This is a designed minibinder of 68 residues, set against a dienelactone hydrolase domain-containing protein from the bacterium Sphingobium.

Target sequence: MATVSLHGEAIAIALAQFRREPDLIRNRAVAAHTALLGVAGVDMRDSAAIGFSFGGFAVLDLARSGAPVTAVANFHGLLTTAMPAKRGEVNVRGGYTGSGDPLVPAADVTRFQEEMSQVDVDWQISIYGYALHSFTNKDVGKLGDPRTAYDPLSHNASWQVAMDFLQLSFEQVGSSNRDEDLCILT
Starting binder sequence: MKLAVVEADEDGAVLFLAKRNDSEETIEALRELMESFGVSPEIADRLVEASVNDDFDELGRILEEDFQ

Predicted structure:
Amino acid sequence: MATVSLHGEAIAIALAQFRREPDLIRNRAVAAHTALLGVAGVDMRDSAAIGFSFGGFAVLDLARSGAPVTAVANFHGLLTTAMPAKRGEVNVRGGYTGSGDPLVPAADVTRFQEEMSQVDVDWQISIYGYALHSFTNKDVGKLGDPRTAYDPLSHNASWQVAMDFLQLSFEQVGSSNRDEDLCILT
Amino acid sequence: MKLAVVEADEDGAVLFLAKRNDSEETIEALRELMESFGVSPEIADRLVEASVNDDFDELGRILEEDFQ
Repeated sequence: MATVSLHGEAIAIALAQFRREPDLIRNRAVAAHTALLGVAGVDMRDSAAIGFSFGGFAVLDLARSGAPVTAVANFHGLLTTAMPAKRGEVNVRGGYTGSGDPLVPAADVTRFQEEMSQVDVDWQISIYGYALHSFTNKDVGKLGDPRTAYDPLSHNASWQVAMDFLQLSFEQVGSSNRDEDLCILT
Repeated sequence: MKLAVVEADEDGAVLFLAKRNDSEETIEALRELMESFGVSPEIADRLVEASVNDDFDELGRILEEDFQ
């Protein structure tokens, strides 16, 4: 069984590397998204991305890059970046964060709201009281890291809101009278 | 909206969704892409099955169990 490690030492090492190479995570997300759009049978006009922890930061930075992603959803990932969005065409950004998460303090939530408002994109953020980092991960307690804890109510609520958010974003793109433009392959 | 690709590393996971067809060629290409990102064949098979069935709750469960 493949596992993703959430060790406190691994988080610190990843943060240190990110500070040295701040565009590395964005560039990897863009490359992965570009590879997806190059697969025959995939509609280049309709894509979304969901991410957890640093994956959540990655999908926000993907959207910030101007990549043609319709919507992204970030679960308990960093909300700020060294390379903020410019006014652009990528629509919808959802953030799902715990109010007790020390890796995403309230000031960062405020900065995210300011950034999104300045670039005039569709966005939302949901804040789950007392939830900590990695609140969606049932196994995070194995780390013994007091910054993290699973929260089943916040996990289930945030997943439902995020899925509705993404689905509505795709429906807005697909509601036009251009069915021949959207999909030949369905 | 269907699953297209999962990318995971030591720090977290990204799930990409896209409109796509369900031809064998497209599905195999997406499986190969996931494996190139380090997703095991067993997990890639489960993700593909959930995606073909439009089972987003199962996709979320796989991500929670195997990538977080």

The complexes described here, and every judgement of how well a binder holds on, are computed; nothing has been measured.

The site on the target has three parts. One is a strand running from Ser47 to Phe52, whose backbone is open to pairing. Beside it lies a helix with a greasy face, including Ala32, Leu36 and, at one end, the positively charged Arg28. The third is a set of loops around Val42, Asp43 and Asp46. In the starting model, the binder's second strand (residues 13 to 18) pairs with the target strand, its first strand lies over the helix, and its first helix reaches Val39 and Leu36.

What happens at the edge of the site with Arg20Tyr and Ala29Ile together? Arg20 sits in a binder loop, against the target's Val42, while Ala29, on the first helix, only grazes Val39. The double mutant is predicted to bind about as well as the parent sequence, which therefore stays unchanged. Tyr20 still covers Val42, and Ile29 makes fuller contact with Val39. The extra grease at the rim probably adds little.

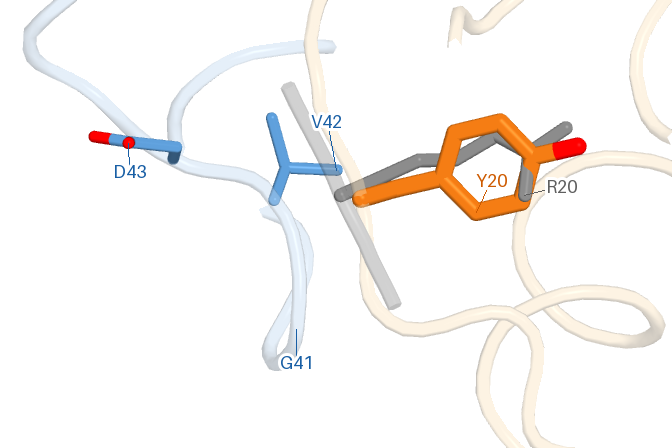
Arg20Tyr beside target residues Gly41, Val42 and Asp43, with the old side chain in gray, the new one in orange and the target in blue. In every panel, a dashed line is a polar contact in that particular model; the text goes by what most predictions agree on, which may be fewer bonds.

How does the first strand respond to Glu7Tyr plus Asp9Glu? Both original residues are acids, and both form salt bridges with the target's Arg28. This mutant is predicted to bind better, and both substitutions are carried forward. Tyr7 now lies against Ala32, while Glu9 keeps the salt bridge to Arg28. A likely reading is that one acid is enough for one arginine, leaving the other position free for an aromatic ring, though the pair was only tested together.

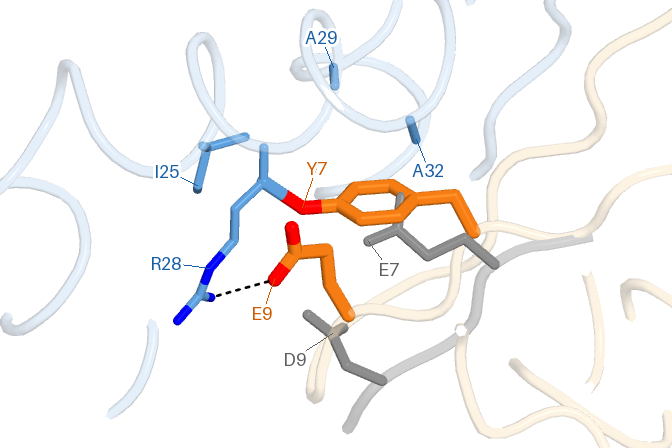
Glu7Tyr and Asp9Glu near target residues Ile25, Arg28, Ala29 and Ala32.

Does the tail of the binder care about charge, as in Gln68Asp? Gln68 is the last residue, making only light contact with the target's Ser5, Phe52, Ser53 and Asn137. The substitution is predicted to be tolerated, with no real change in binding, and the parent sequence is kept. Asp68 has no steady contact with the target, which suggests that the light touches of Gln68 counted for little.

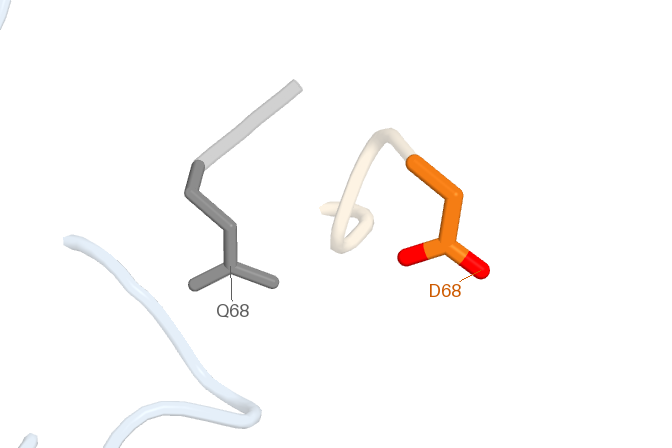
Gln68Asp at the end of the binder, with the old binder laid over the new model and no target residue close enough to be drawn.

Can an aromatic ring stand in for a charge in the loop after the second strand? This mutant combines Lys19Tyr with Glu65Asp. Lys19 pairs through its backbone with the target's Asp43 and Asp46, and its side chain forms a salt bridge with Asp46 and lies against Phe170. Glu65, on the third helix, grazes Lys138 and Asp139. Predicted binding is essentially level with the parent sequence, which remains in place. Tyr19 loses the salt bridge but keeps the backbone bond to Asp43 and the contacts with Asp46 and Phe170, which may be why little changes.

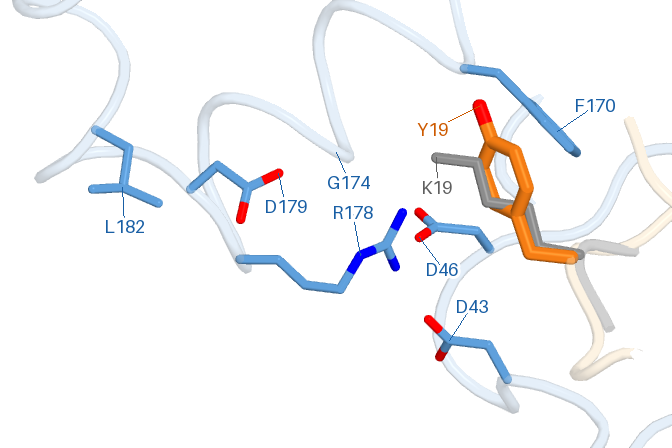
Lys19Tyr among target residues Asp43, Asp46, Phe170, Gly174, Arg178, Asp179 and Leu182.

What does a change of side-chain shape do in the middle of the paired strand? In Leu15Ile, the original leucine hydrogen-bonds through its backbone to the target's Ile50 and also packs against it. The substitution is predicted to be advantageous, and Ile15 joins the parent sequence. The backbone bond survives although the side-chain packing on Ile50 does not, and the binder shifts on the target, bringing Met1 against Asp46 and Ser47. Isoleucine branches close to the backbone, a shape that generally suits strands, and that may contribute.

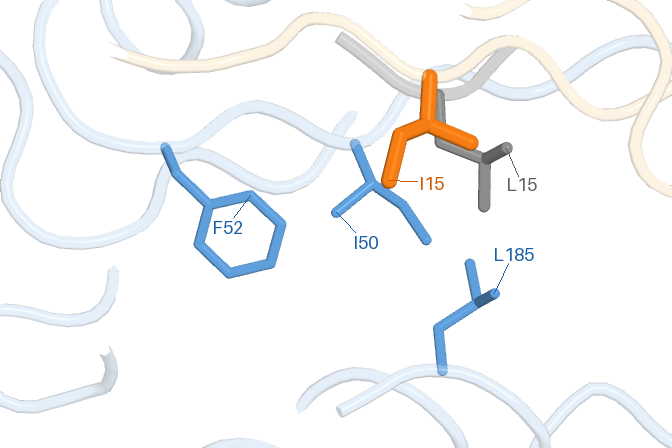
Leu15Ile facing target residues Ile50, Phe52 and Leu185.

What do Val5Leu and Ala13Pro do as a pair? Val5, on the first strand, packs on the target's Leu36; Ala13, at the start of the second, pairs through its backbone with Phe52. The modelled interface improves, and both substitutions are carried forward. Leu5 reaches Ala32 as well as Leu36, and Pro13 keeps the backbone bond while adding contact with Phe52. More greasy surface covered is a plausible cause, but nothing here separates the two contributions.

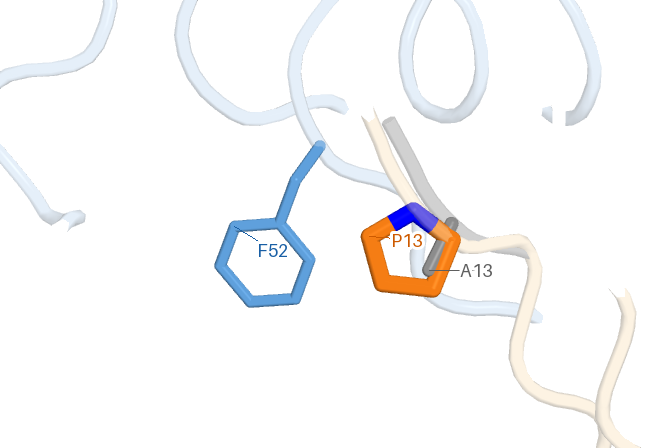
Ala13Pro against target residue Phe52.

What if the acid in the turn between the strands becomes aromatic? Here Asp11Phe is paired with Gly60Glu. Asp11 packs on the target's Phe54 and hydrogen-bonds through its side chain to that residue's backbone, while Gly60, on the third helix, has no steady contact. The mutant is predicted to bind worse, so neither substitution is kept. Phe11 spreads over Ile25, Arg28 and Phe54, and Glu60 meets Trp159, but the binder shifts and Leu5 loses Ala32. Phenylalanine cannot replace the side-chain hydrogen bond of Asp11, a possible reason for the decline.

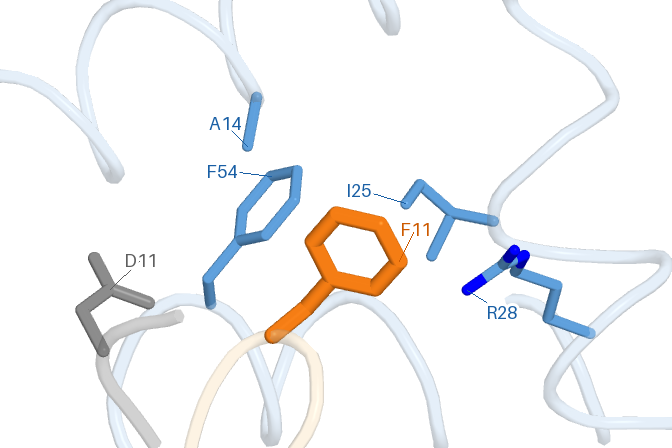
Asp11Phe near target residues Ala14, Ile25, Arg28 and Phe54, with the old binder laid over the new model.

And if Asp11Phe comes with Phe16Ile instead? Phe16 lies on the second strand, in a pocket lined by the target's Ala32, His33, Leu36, Ala49 and Leu62; Asp11 makes the same contacts with Phe54 as before. The pair is predicted to be very damaging, and the parent sequence stands. Phe11 packs on Ile11, Ala14 and Phe54, whereas Ile16 gives up Ala49 and Leu62. The lost hydrogen bond at position 11 and the smaller side chain at 16 could each contribute, and this mutant alone cannot apportion the blame.

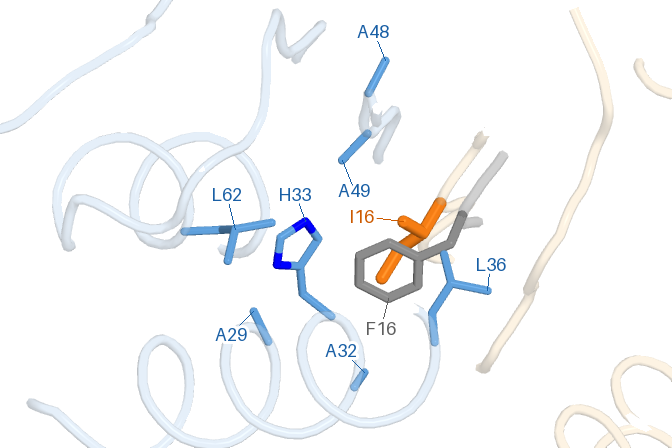
Phe16Ile in the pocket formed by target residues Ala29, Ala32, His33, Leu36, Ala48, Ala49 and Leu62.

Does position 19 accept a ring with no polar group, as in Lys19Phe? In the current parent sequence, Lys19 holds the target's Asp43 through a backbone hydrogen bond. On its own, this substitution is predicted to make binding far worse, and it is dropped. Phe19 loses that bond and only brushes Asp46, Ser47 and Phe170, while the whole binder shifts. A purely greasy side chain is probably a poor match for a loop rich in acids; the earlier tyrosine at least carries a polar hydroxyl.

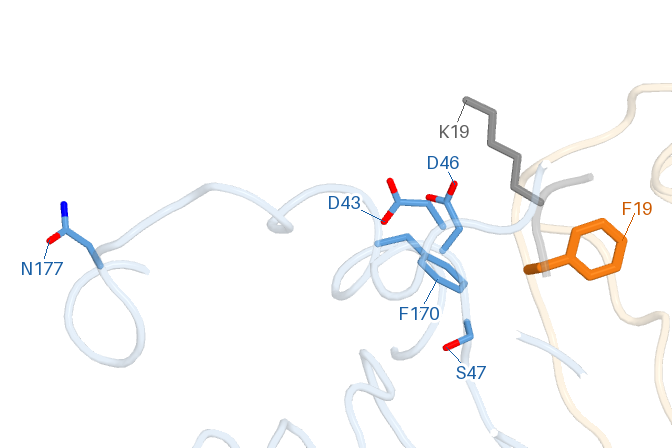
Lys19Phe near target residues Asp43, Asp46, Ser47, Phe170 and Asn177.

What if the positive charge at 19 is kept but its shape changes? Lys19Arg is joined by Ala29Glu. Lys19 has its backbone bond to the target's Asp43, and Ala29 packs on Val39. Predicted binding barely moves, and the parent sequence is retained. Arg19 keeps the backbone bond and adds a salt bridge with Asp46, while Glu29 still rests on Val39. The added salt bridge brings no visible gain, perhaps because such a contact near water is worth little.

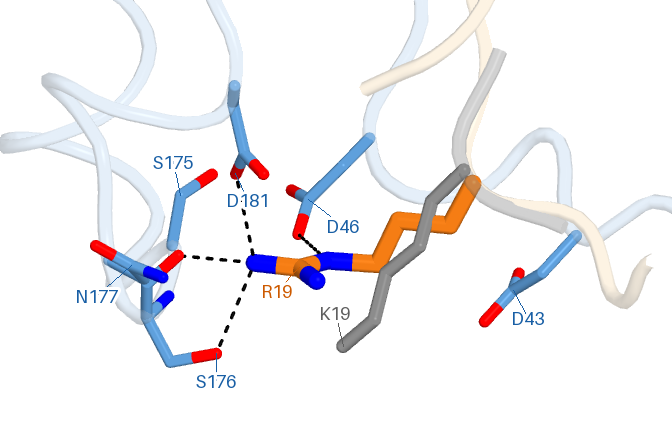
Lys19Arg near target residues Asp43, Asp46, Ser175, Ser176, Asn177 and Asp181.

How does the same Lys19Arg fare beside Arg20Gly? Lys19 again starts from its backbone bond to Asp43, and Arg20 covers the target's Val42. The modelled interface deteriorates sharply, so both substitutions are left out. Arg19 actually gains contacts, including a salt bridge with Asp46, but Gly20 merely grazes Val42 and the binder shifts. Since Lys19Arg is tolerated in the previous mutant, suspicion falls on glycine, which has no side chain to cover Val42.

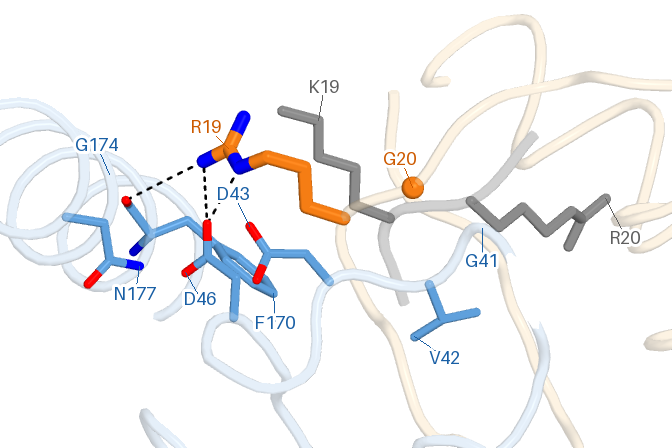
Lys19Arg and Arg20Gly near target residues Gly41, Val42, Asp43, Asp46, Phe170, Gly174 and Asn177.

Would Lys19Arg behave differently alongside Gly60Glu? Lys19 bonds to the target's Asp43 through its backbone, and Gly60 touches nothing steadily. The outcome is predicted to be neutral, and the parent sequence carries on. Arg19 again forms the salt bridge with Asp46, and Glu60 lightly meets Lys138. With Gly60Glu harmless here, Asp11Phe looks the likelier culprit in their earlier pairing.

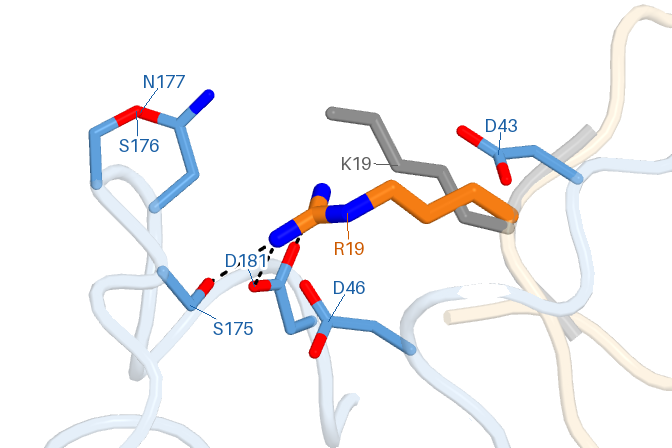
Lys19Arg, from the mutant that also carries Gly60Glu, near target residues Asp43, Asp46, Ser175, Ser176, Asn177 and Asp181.

Is the exact shape of the greasy residue at 17 important? Leu17Met is tested with Asp54Glu. Leu17, on the second strand, pairs with the backbone of the target's Ala48 and packs on Ala48 and Leu185; Asp54, in a loop, grazes Ile184. The two substitutions are predicted to be tolerated, without a gain that would displace the parent sequence. Met17 keeps the backbone pairing but loses the steady packing, and Glu54 makes no steady contact. The preserved pairing may be what holds binding level.

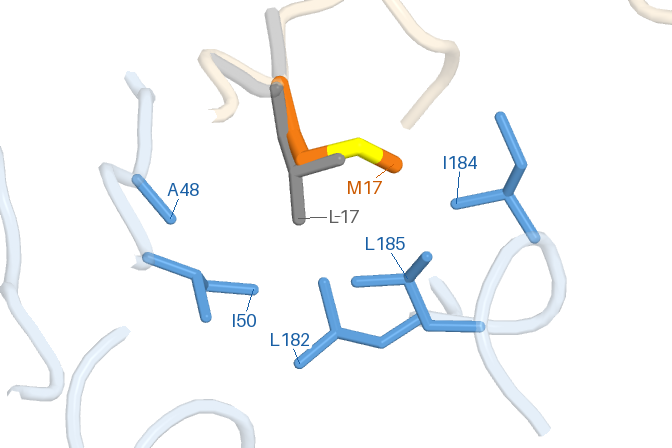
Leu17Met near target residues Ala48, Ile50, Leu182, Ile184 and Leu185.

What does Phe16Ile do by itself? Phe16 fills the pocket of Ala32, His33, Leu36, Ala49 and Leu62 on the target. Binding is predicted to stay about the same, and the parent sequence keeps its phenylalanine. Ile16 holds on only to Leu36, though Val14 gains Val59 and Ile15 gains Leu185, which may compensate. This also points to Asp11Phe as the main trouble in the earlier pair, unless the two changes hurt only in combination.

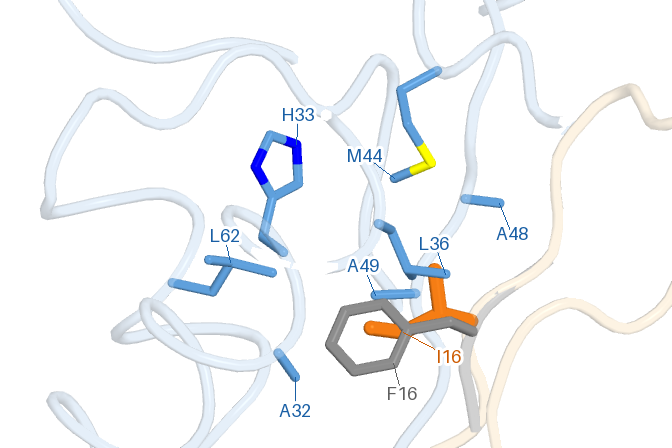
Phe16Ile near target residues Ala32, His33, Leu36, Met44, Ala48, Ala49 and Leu62.

Can the acid facing Arg28 be replaced by a neutral residue? Glu9Met comes with Val14Ile. Glu9 forms the salt bridge with the target's Arg28 and packs on Ile25, Phe54 and Gly55; Val14 packs on Gly55. Overall, the prediction shows no clear change, and the parent sequence is not replaced. Met9 touches its neighbours only lightly, while Ile14 reaches Ala29, Gly55, Ala58 and Val59. The larger greasy side chain at 14 may offset the lost salt bridge.

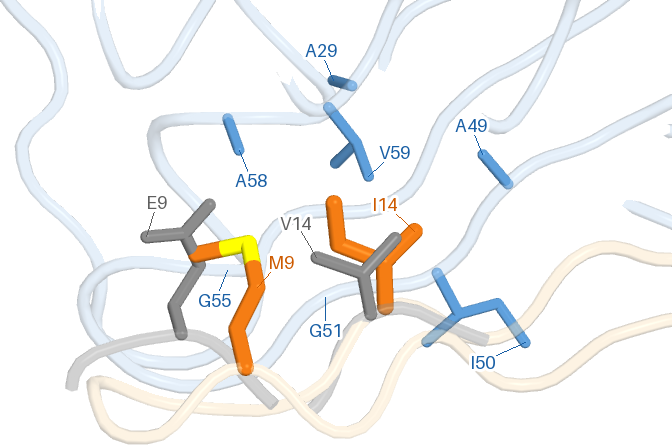
Val14Ile and Glu9Met near target residues Ala29, Ala49, Ile50, Gly51, Gly55, Ala58 and Val59.

What about a positive charge in that position, with Glu9Arg? The starting point is the same salt bridge to Arg28, with packing on Ile25, Phe54 and Gly55. This mutant is predicted to bind worse, and Glu9 stays. Arg9 has no steady contact with the target, and Tyr7 loses its hold on Arg28. Two positive charges repel, a plausible reason for arginine to fare worse than the neutral methionine.

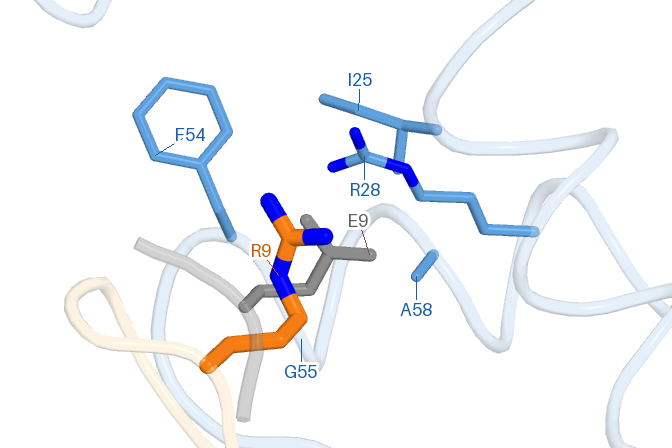
Glu9Arg near target residues Ile25, Arg28, Phe54, Gly55 and Ala58.

And how does the third helix take Lys2Arg with Leu63Glu? Lys2, on the first strand, has no steady contact, and Leu63 lightly touches the target's Leu185. The pair is predicted to be damaging, and the parent sequence is unchanged. Arg2 still touches nothing steadily, while Glu63 lies against Phe52 and the neighbouring Glu64 loses its salt bridge with Lys138. A charge pressed against an aromatic ring is a likely cost, though the two substitutions are not separated.

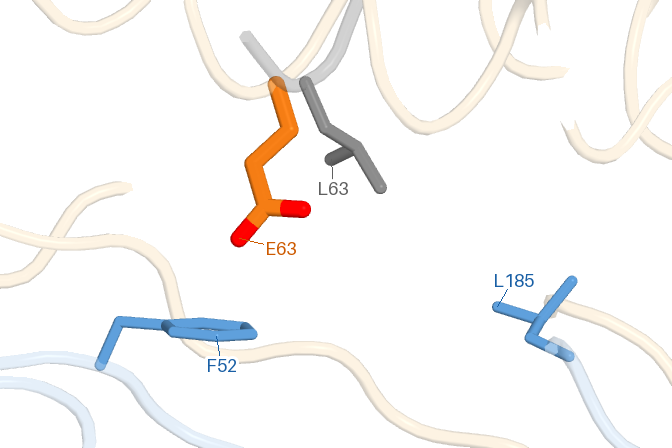
Leu63Glu near target residues Phe52 and Leu185.

The best design overall is therefore the parent sequence that carries Val5Leu, Glu7Tyr, Asp9Glu, Ala13Pro and Leu15Ile, and it is predicted to bind far better than the starting binder.

Final binder sequence: MKLALVYAEEDGPVIFLAKRNDSEETIEALRELMESFGVSPEIADRLVEASVNDDFDELGRILEEDFQ

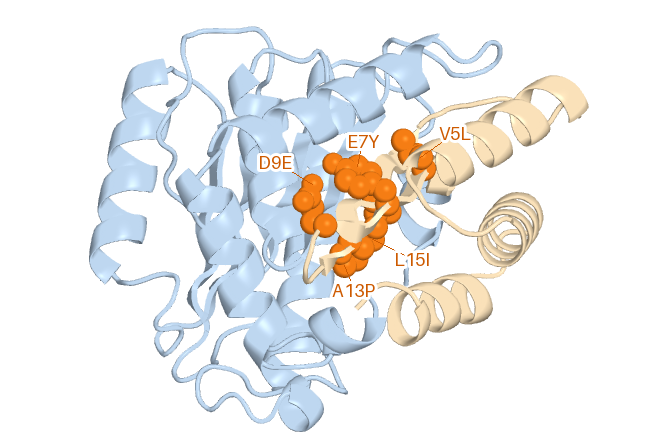
The whole final complex, with the target in pale blue, the binder in pale orange and the side chains that differ from the start as orange spheres.

What, then, do the predictions favor against this target? Along the strand from Ser47 to Phe52, they favor a binder strand that keeps its backbone pairing through positions 13, 15 and 17, with greasy side chains: Pro13 and Ile15 are in the best design, and position 17 takes leucine or methionine. Over the helix, Leu5 and Tyr7 cover Ala32, and Leu5 also covers Leu36, though each arrived with a partner. Position 16 accepts phenylalanine or isoleucine.

Near Arg28, position 9 suits an acid; methionine passes alongside Val14Ile, but arginine is best avoided. At position 11, aspartate, with its polar side chain, is the safer choice, since phenylalanine does poorly in both pairings. In the loop by Asp43 and Asp46, position 19 takes lysine or arginine, and tyrosine was tolerated in an earlier parent sequence, but phenylalanine is damaging. Position 20 needs a side chain that covers Val42, such as arginine or tyrosine, and glycine is the probable fault where it was tried. Position 63 seems better greasy than charged, with the doubt that its one test was shared. At the rim, positions 29, 60 and 68 tolerate change but offer little predicted gain.